Biochemist: This site on an acylphosphatase from unclassified Elusimicrobiota puts exposed aromatic rings near acidic side chains. How does a minibinder cover the rings while satisfying the charges?

The target sequence is: MRMHMLIKGKVQGVGYRFFTVQAANKMGLKGWVQNLPDGDVEAEVQGTEELISSFVNHLKKGHAWARVDSMQTEPLPEKSGESDFEIRG

The starting binder is: SPLERKKRRKIRHIRQAQRDVSRHYRQRRAELVALGGKADGAIRKLESQYAEFEREMRQGIADVRAM

Backbone model:
């Protein structure tokens, strides 16, 4: 499955995108993460439902330097051709 | 090469994370120090968290270089 994520809080300028990439690659998930101009973080993640659920839960509280205030997720069609998880911007 | 560009990009992102967290750490530590001795436990916790983060960043750089 693939999922879009919009993450709000103190999530920029605290190493959160790198934390996200590390977690995703350790779990073998594919996709990307980026900062948005309004201070939010946006991501797309692809993998098994179980791994995506673990990833989402980890992103909520697993980075001591960030504060996640809310996380919105929506299902997406799967993509082919991605080899890993990377920072887009 | 495409691989070397990817490695440089990954290392650039790790170093940006180091700068961001270091700035935040110094600011937060200074705030706790200003509270005085009652914040000593919070300072030790913050220092431990920062040390763990730095270890993770060093390992990340090593992993990228080994790609």
């Amino acid at each position: 499955m693939r999922m879009h994520m919009l993450i709000k809080g103190k999530v920029q300028g605290v190493g959160y995108r790198f934390f996200t990439v590390q977690a995703a690659n350790k779990m073998g998930l594919k996709g990307w993460v980026q900062n948005l101009p309004d201070g939010d973080v946006e991501a797309e993640v692809q993998g098994t439902e179980e791994l995506i659920s673990s990833f989402v839960n980890h992103l909520k509280k697993g980075h001591a330097w960030a504060r996640v205030d809310s996380m919105q997720t929506e299902p997406l069609p799967e993509k082919s051709g991605e080899s890993d998880f990377e920072i887009r911007g | 090469s495409p691989l070397e560009r990817k490695k440089r990009r990954k290392i650039r992102h790790i170093r940006q994370a180091q700068r961001d967290v270091s700035r935040h750490y110094r600011q937060r530590r200074a705030e706790l120090v200003a509270l005085g001795g009652k914040a000593d436990g919070a300072i030790r916790k913050l220092e431990s968290q920062y040390a763990e983060f730095e270890r993770e960043m060093r390992q990340g750089i090593a992993d990228v270089r080994a790609m």

Structural biologist: In the binder's first helix, K6 and K10 form salt bridges with target D84, and R9 with target E86. Binder I14, A17 and M57 cover target F18, while binder V21, H24, Y25, L46, Q49 and Y50 surround target W65. All structures and outcomes here are predictions, untested by experiment.

Biochemist: How does the H24->Y variant compare in affinity with the parent sequence, meaning the best design so far?

Structural biologist: It is predicted to fall short. In the first helix, H24 hydrogen-bonds to target K10 and rests against target W65. The tyrosine variant has no reliable placement, so its contacts are unknown.

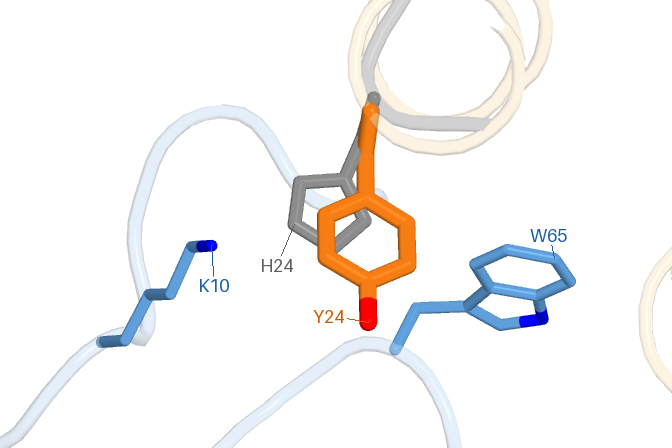
H24->Y is overlaid on the parent's pose near target K10 and W65, with the old side chain gray, the new orange and target residues blue. The close-ups each come from a single predicted structure, whose polar contacts are dashed; the text goes by what most predictions agree on, which may be fewer bonds.

Biochemist: What happens to binding with Q49->R?

Structural biologist: It likely stays put, according to the model. This second-helix glutamine touches target A64 and W65. Arginine keeps only A64, while binder D20 gains contact with target V14, perhaps an even trade.

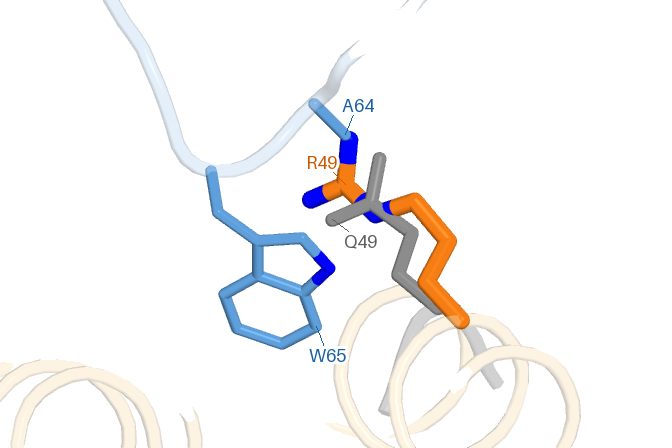
Q49->R is shown with target A64 and W65.

Biochemist: Does G60->A make this a better binder?

Structural biologist: Yes, it is predicted to. Glycine in the second helix makes no lasting target contact, whereas alanine's methyl reaches target F18 and may also steady the helix. Although binder K10 loses its salt bridge to target D84, this variant becomes the parent sequence.

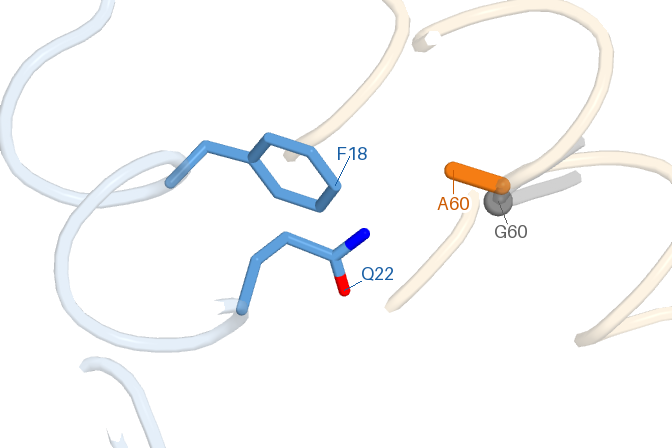
G60->A is shown with target F18 and Q22.

Biochemist: Is the interaction likely to be reinforced by H13->M?

Structural biologist: No, it is predicted to be severely undermined. H13, in the first helix, lies against target I87. With methionine, no dependable complex emerges; perhaps a flexible chain cannot replace the flat, polar ring.

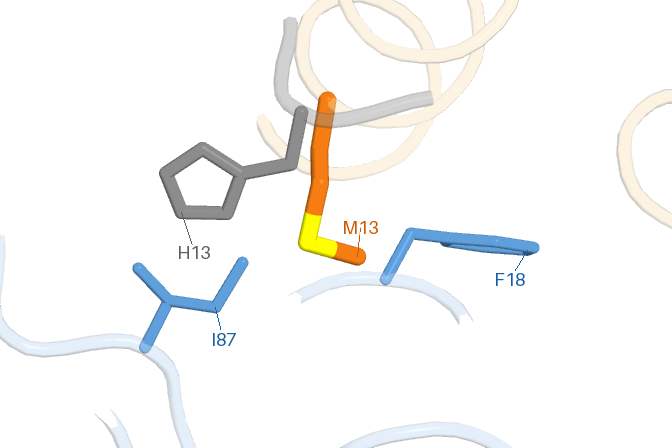
H13->M is shown with target F18 and I87.

Biochemist: With A60 in place, is binding better after H24->Y, or not?

Structural biologist: Predicted binding is much worse. Here histidine touches target W65 without the hydrogen bond to target K10, yet tyrosine again leaves the docking uncertain. Losing that bond therefore cannot be the whole explanation.

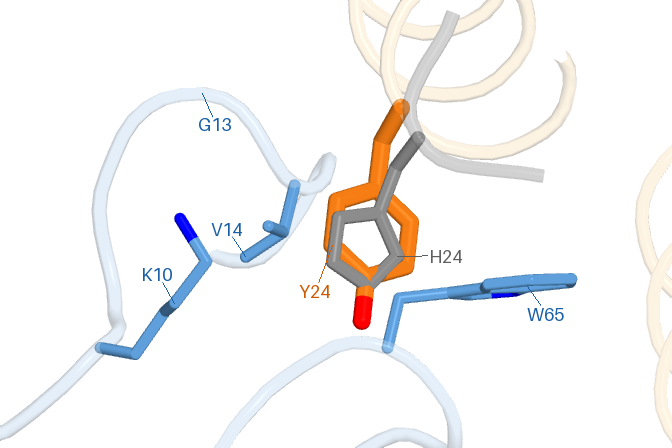
H24->Y is shown with target K10, G13, V14 and W65.

Biochemist: How does A17->T compare with the parent sequence?

Structural biologist: Its predicted affinity falls far short. This first-helix alanine sits against target F18, and the threonine variant cannot be placed reliably. A branched, polar side chain may be too much for that space.

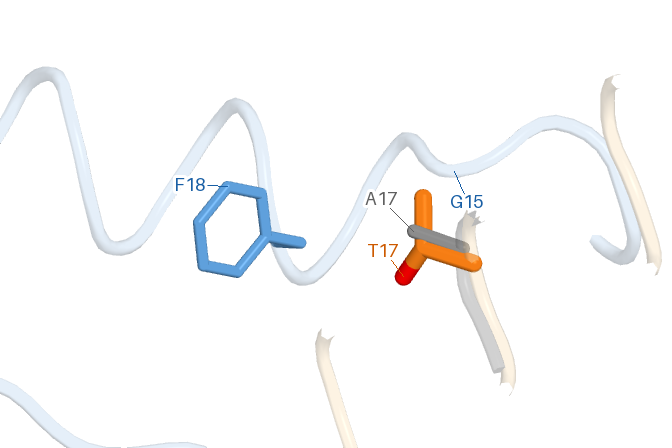
A17->T is overlaid on the parent's pose beside target G15 and F18.

Biochemist: What happens to binding in the E56->L variant?

Structural biologist: It is expected to rise sharply. The second-helix glutamate has no persistent target contact, but leucine reaches target F18, plausibly extending the ring's nonpolar cover. Binder K6 gains a hydrogen bond to target S83, binder K10 regains target D84, and binder H24 meets target V14. The parent sequence now carries L56 and A60.

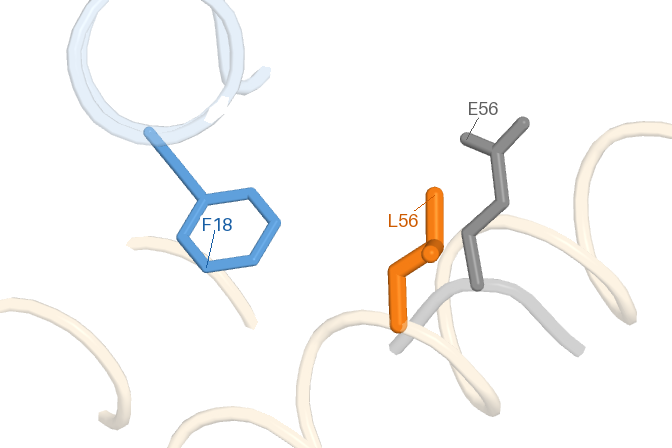
E56->L is shown with target F18.

Biochemist: Does V21->T make it a better binder?

Structural biologist: No, a far worse one in the prediction, with no trustworthy docking. Valine, in the first helix, contacts target W65. Threonine has nearly the same shape but swaps a methyl for a hydroxyl, suggesting that this spot resists polarity.

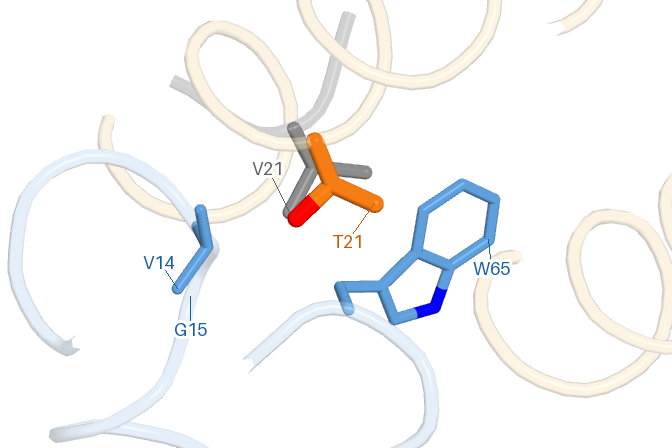
V21->T is shown with target V14, G15 and W65.

Biochemist: Is H24->Y likely to reinforce the interaction now that L56 is present?

Structural biologist: No, the model leaves it about as is. Either ring contacts target V14 and W65, and histidine stays. Perhaps the improved interface elsewhere now accommodates a substitution that the earlier parents cannot.

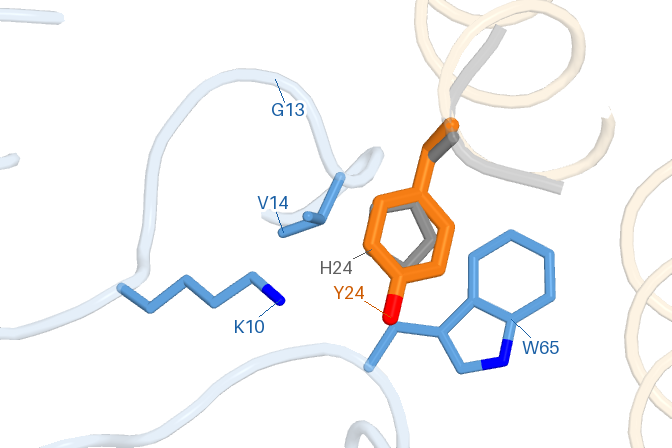
H24->Y is shown in the L56 background with target K10, G13, V14 and W65.

Biochemist: Is binding better after A60->V, or not?

Structural biologist: It is computed to be much worse. Valine still touches target F18, but binder K6 loses target S83 and binder F53 loses target W65. Since alanine beats both glycine and valine, there may be room for just a methyl.

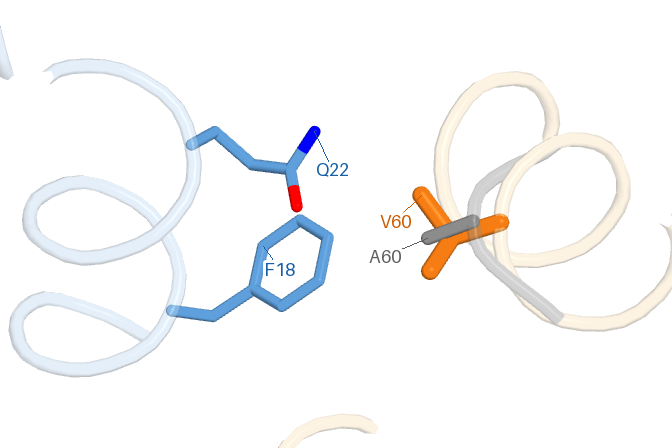
A60->V is shown with target F18 and Q22.

Biochemist: How does F53->E compare in affinity with the parent sequence?

Structural biologist: The predictions match closely. Phenylalanine in the second helix lies against target H63 and W65, while glutamate only grazes target F18 and H63. The contacts do not explain why losing the ring costs so little. F53 stays.

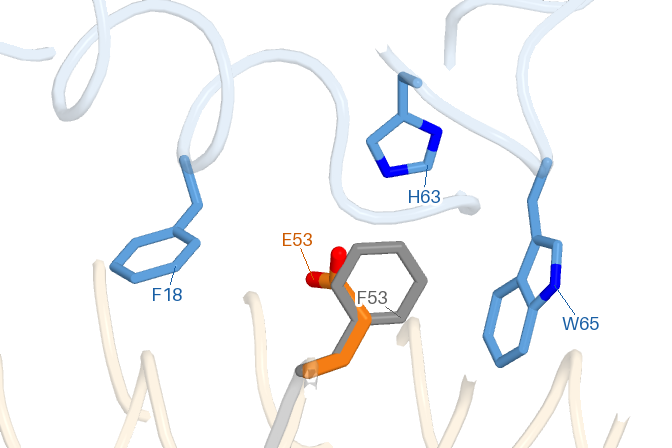
F53->E is shown with target F18, H63 and W65.

Biochemist: What happens to binding with R9->W?

Structural biologist: It is expected to drop steeply. The first helix trades arginine's salt bridge with target E86 for tryptophan's contact with target G89. The binder shifts, bringing its A17 and V21 against target V14 and its Q49 against target A64. However, its K6 and K10 lose target D84, and K6 also loses target S83. The added packing apparently cannot replace those polar interactions.

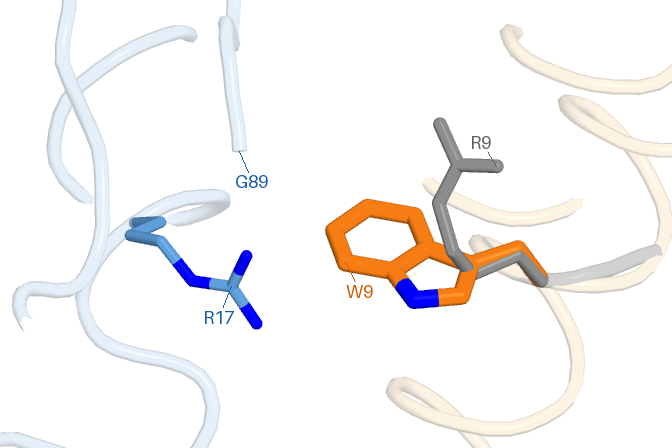
R9->W is shown with target R17 and G89, the parent overlaid on the new pose.

Biochemist: Does L56->A make it a better binder?

Structural biologist: No, it is about the same in the model, so leucine stays. Alanine also reaches target F18, suggesting that the earlier gain owes more to replacing glutamate with something nonpolar than to leucine's size.

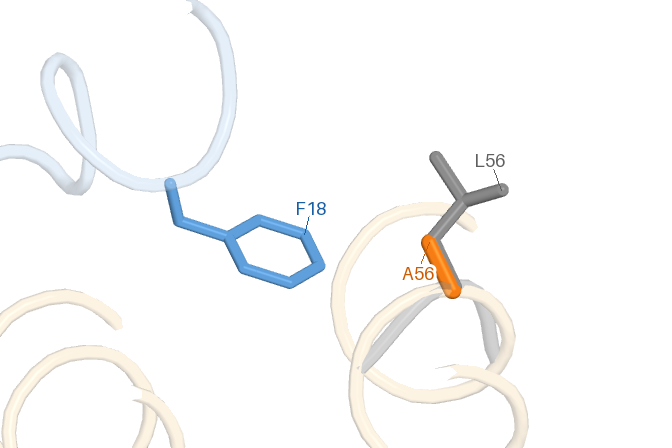
L56->A is shown with target F18.

Biochemist: Is the interaction likely to be reinforced by V21->Y?

Structural biologist: No, it is predicted to be greatly weakened. Tyrosine keeps valine's contact with target W65, but binder Y50 loses that ring and binder F53 loses target H63. The bulk probably displaces neighbors, so size seems to matter here alongside polarity.

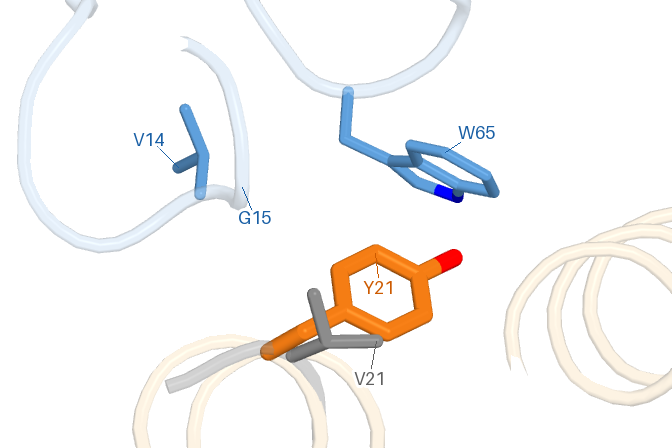
V21->Y is shown with target V14, G15 and W65.

Biochemist: Is binding better after D20->N, or not?

Structural biologist: Not better; predicted binding is essentially unchanged. The first-helix aspartate touches target G13, and asparagine hydrogen-bonds to that residue's backbone. The binder shifts: its H13 hydrogen-bonds to target R17, and its A17 and V21 meet target V14. Meanwhile, its K6 loses target S83 and D84, and its R9 loses target E86. Gains and losses may cancel.

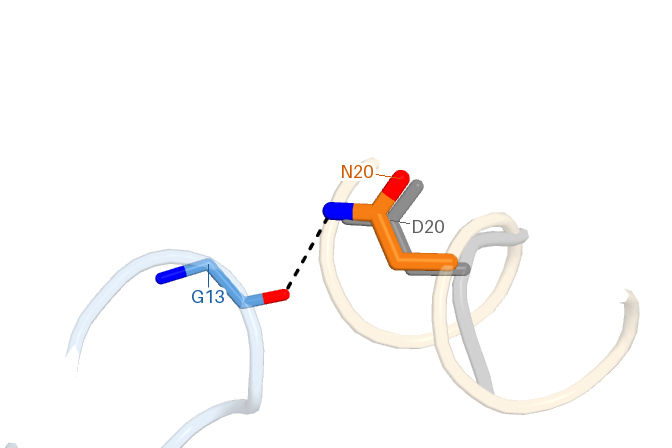
D20->N is shown with target G13, the parent overlaid on the new pose.

Biochemist: How does I14->L compare with the parent sequence?

Structural biologist: Its computed affinity falls short. Either isomer reaches target F18 from the first helix, but with leucine, binder A17 loses that ring, and binder F53 moves to it from target H63 and W65. The different branching seems to disturb nearby packing.

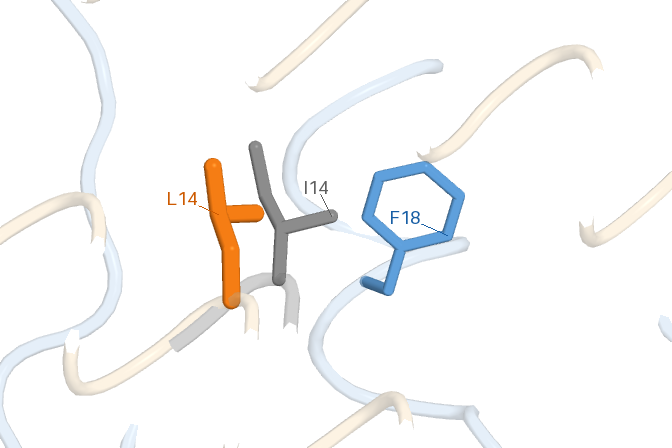
I14->L is shown with target F18.

Biochemist: Which design comes out best overall?

Structural biologist: The one carrying G60->A and E56->L, predicted to bind far better than the start, with a confidently modelled interface.

Its sequence is: SPLERKKRRKIRHIRQAQRDVSRHYRQRRAELVALGGKADGAIRKLESQYAEFERLMRQAIADVRAM

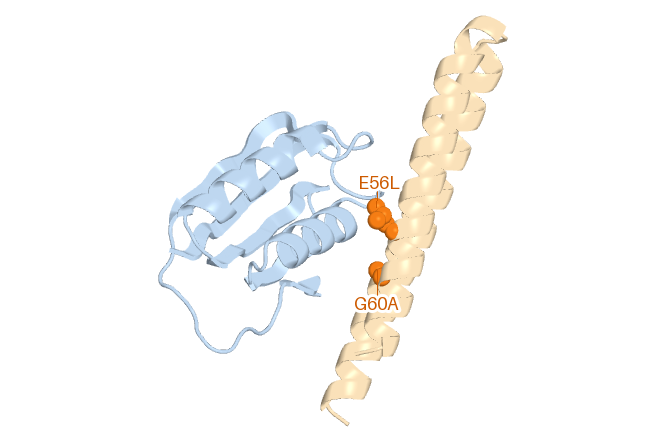
The final complex shows the target in pale blue and the binder in pale orange, with E56->L and G60->A as orange spheres.

Biochemist: What does this target want from a binder?

Structural biologist: The predictions favor closely fitted nonpolar cover for its aromatic rings. Around target F18, that means binder I14 and M57, alanines at 17 and 60, and leucine or alanine at 56. Around target W65, it means a compact, nonpolar V21 among binder H24, Y25, L46 and Y50. They also favor binder H13 against target I87, and positive side chains at binder 6, 9 and 10 facing target D84 and E86.

Binder positions 20, 49 and 53 tolerate the substitutions tried, while tyrosine at 24 is neutral at best. The predictions argue against threonine at 17, valine at 60, polarity or bulk at 21, leucine at 14, methionine at 13, and trading the charge at 9 for an aromatic ring.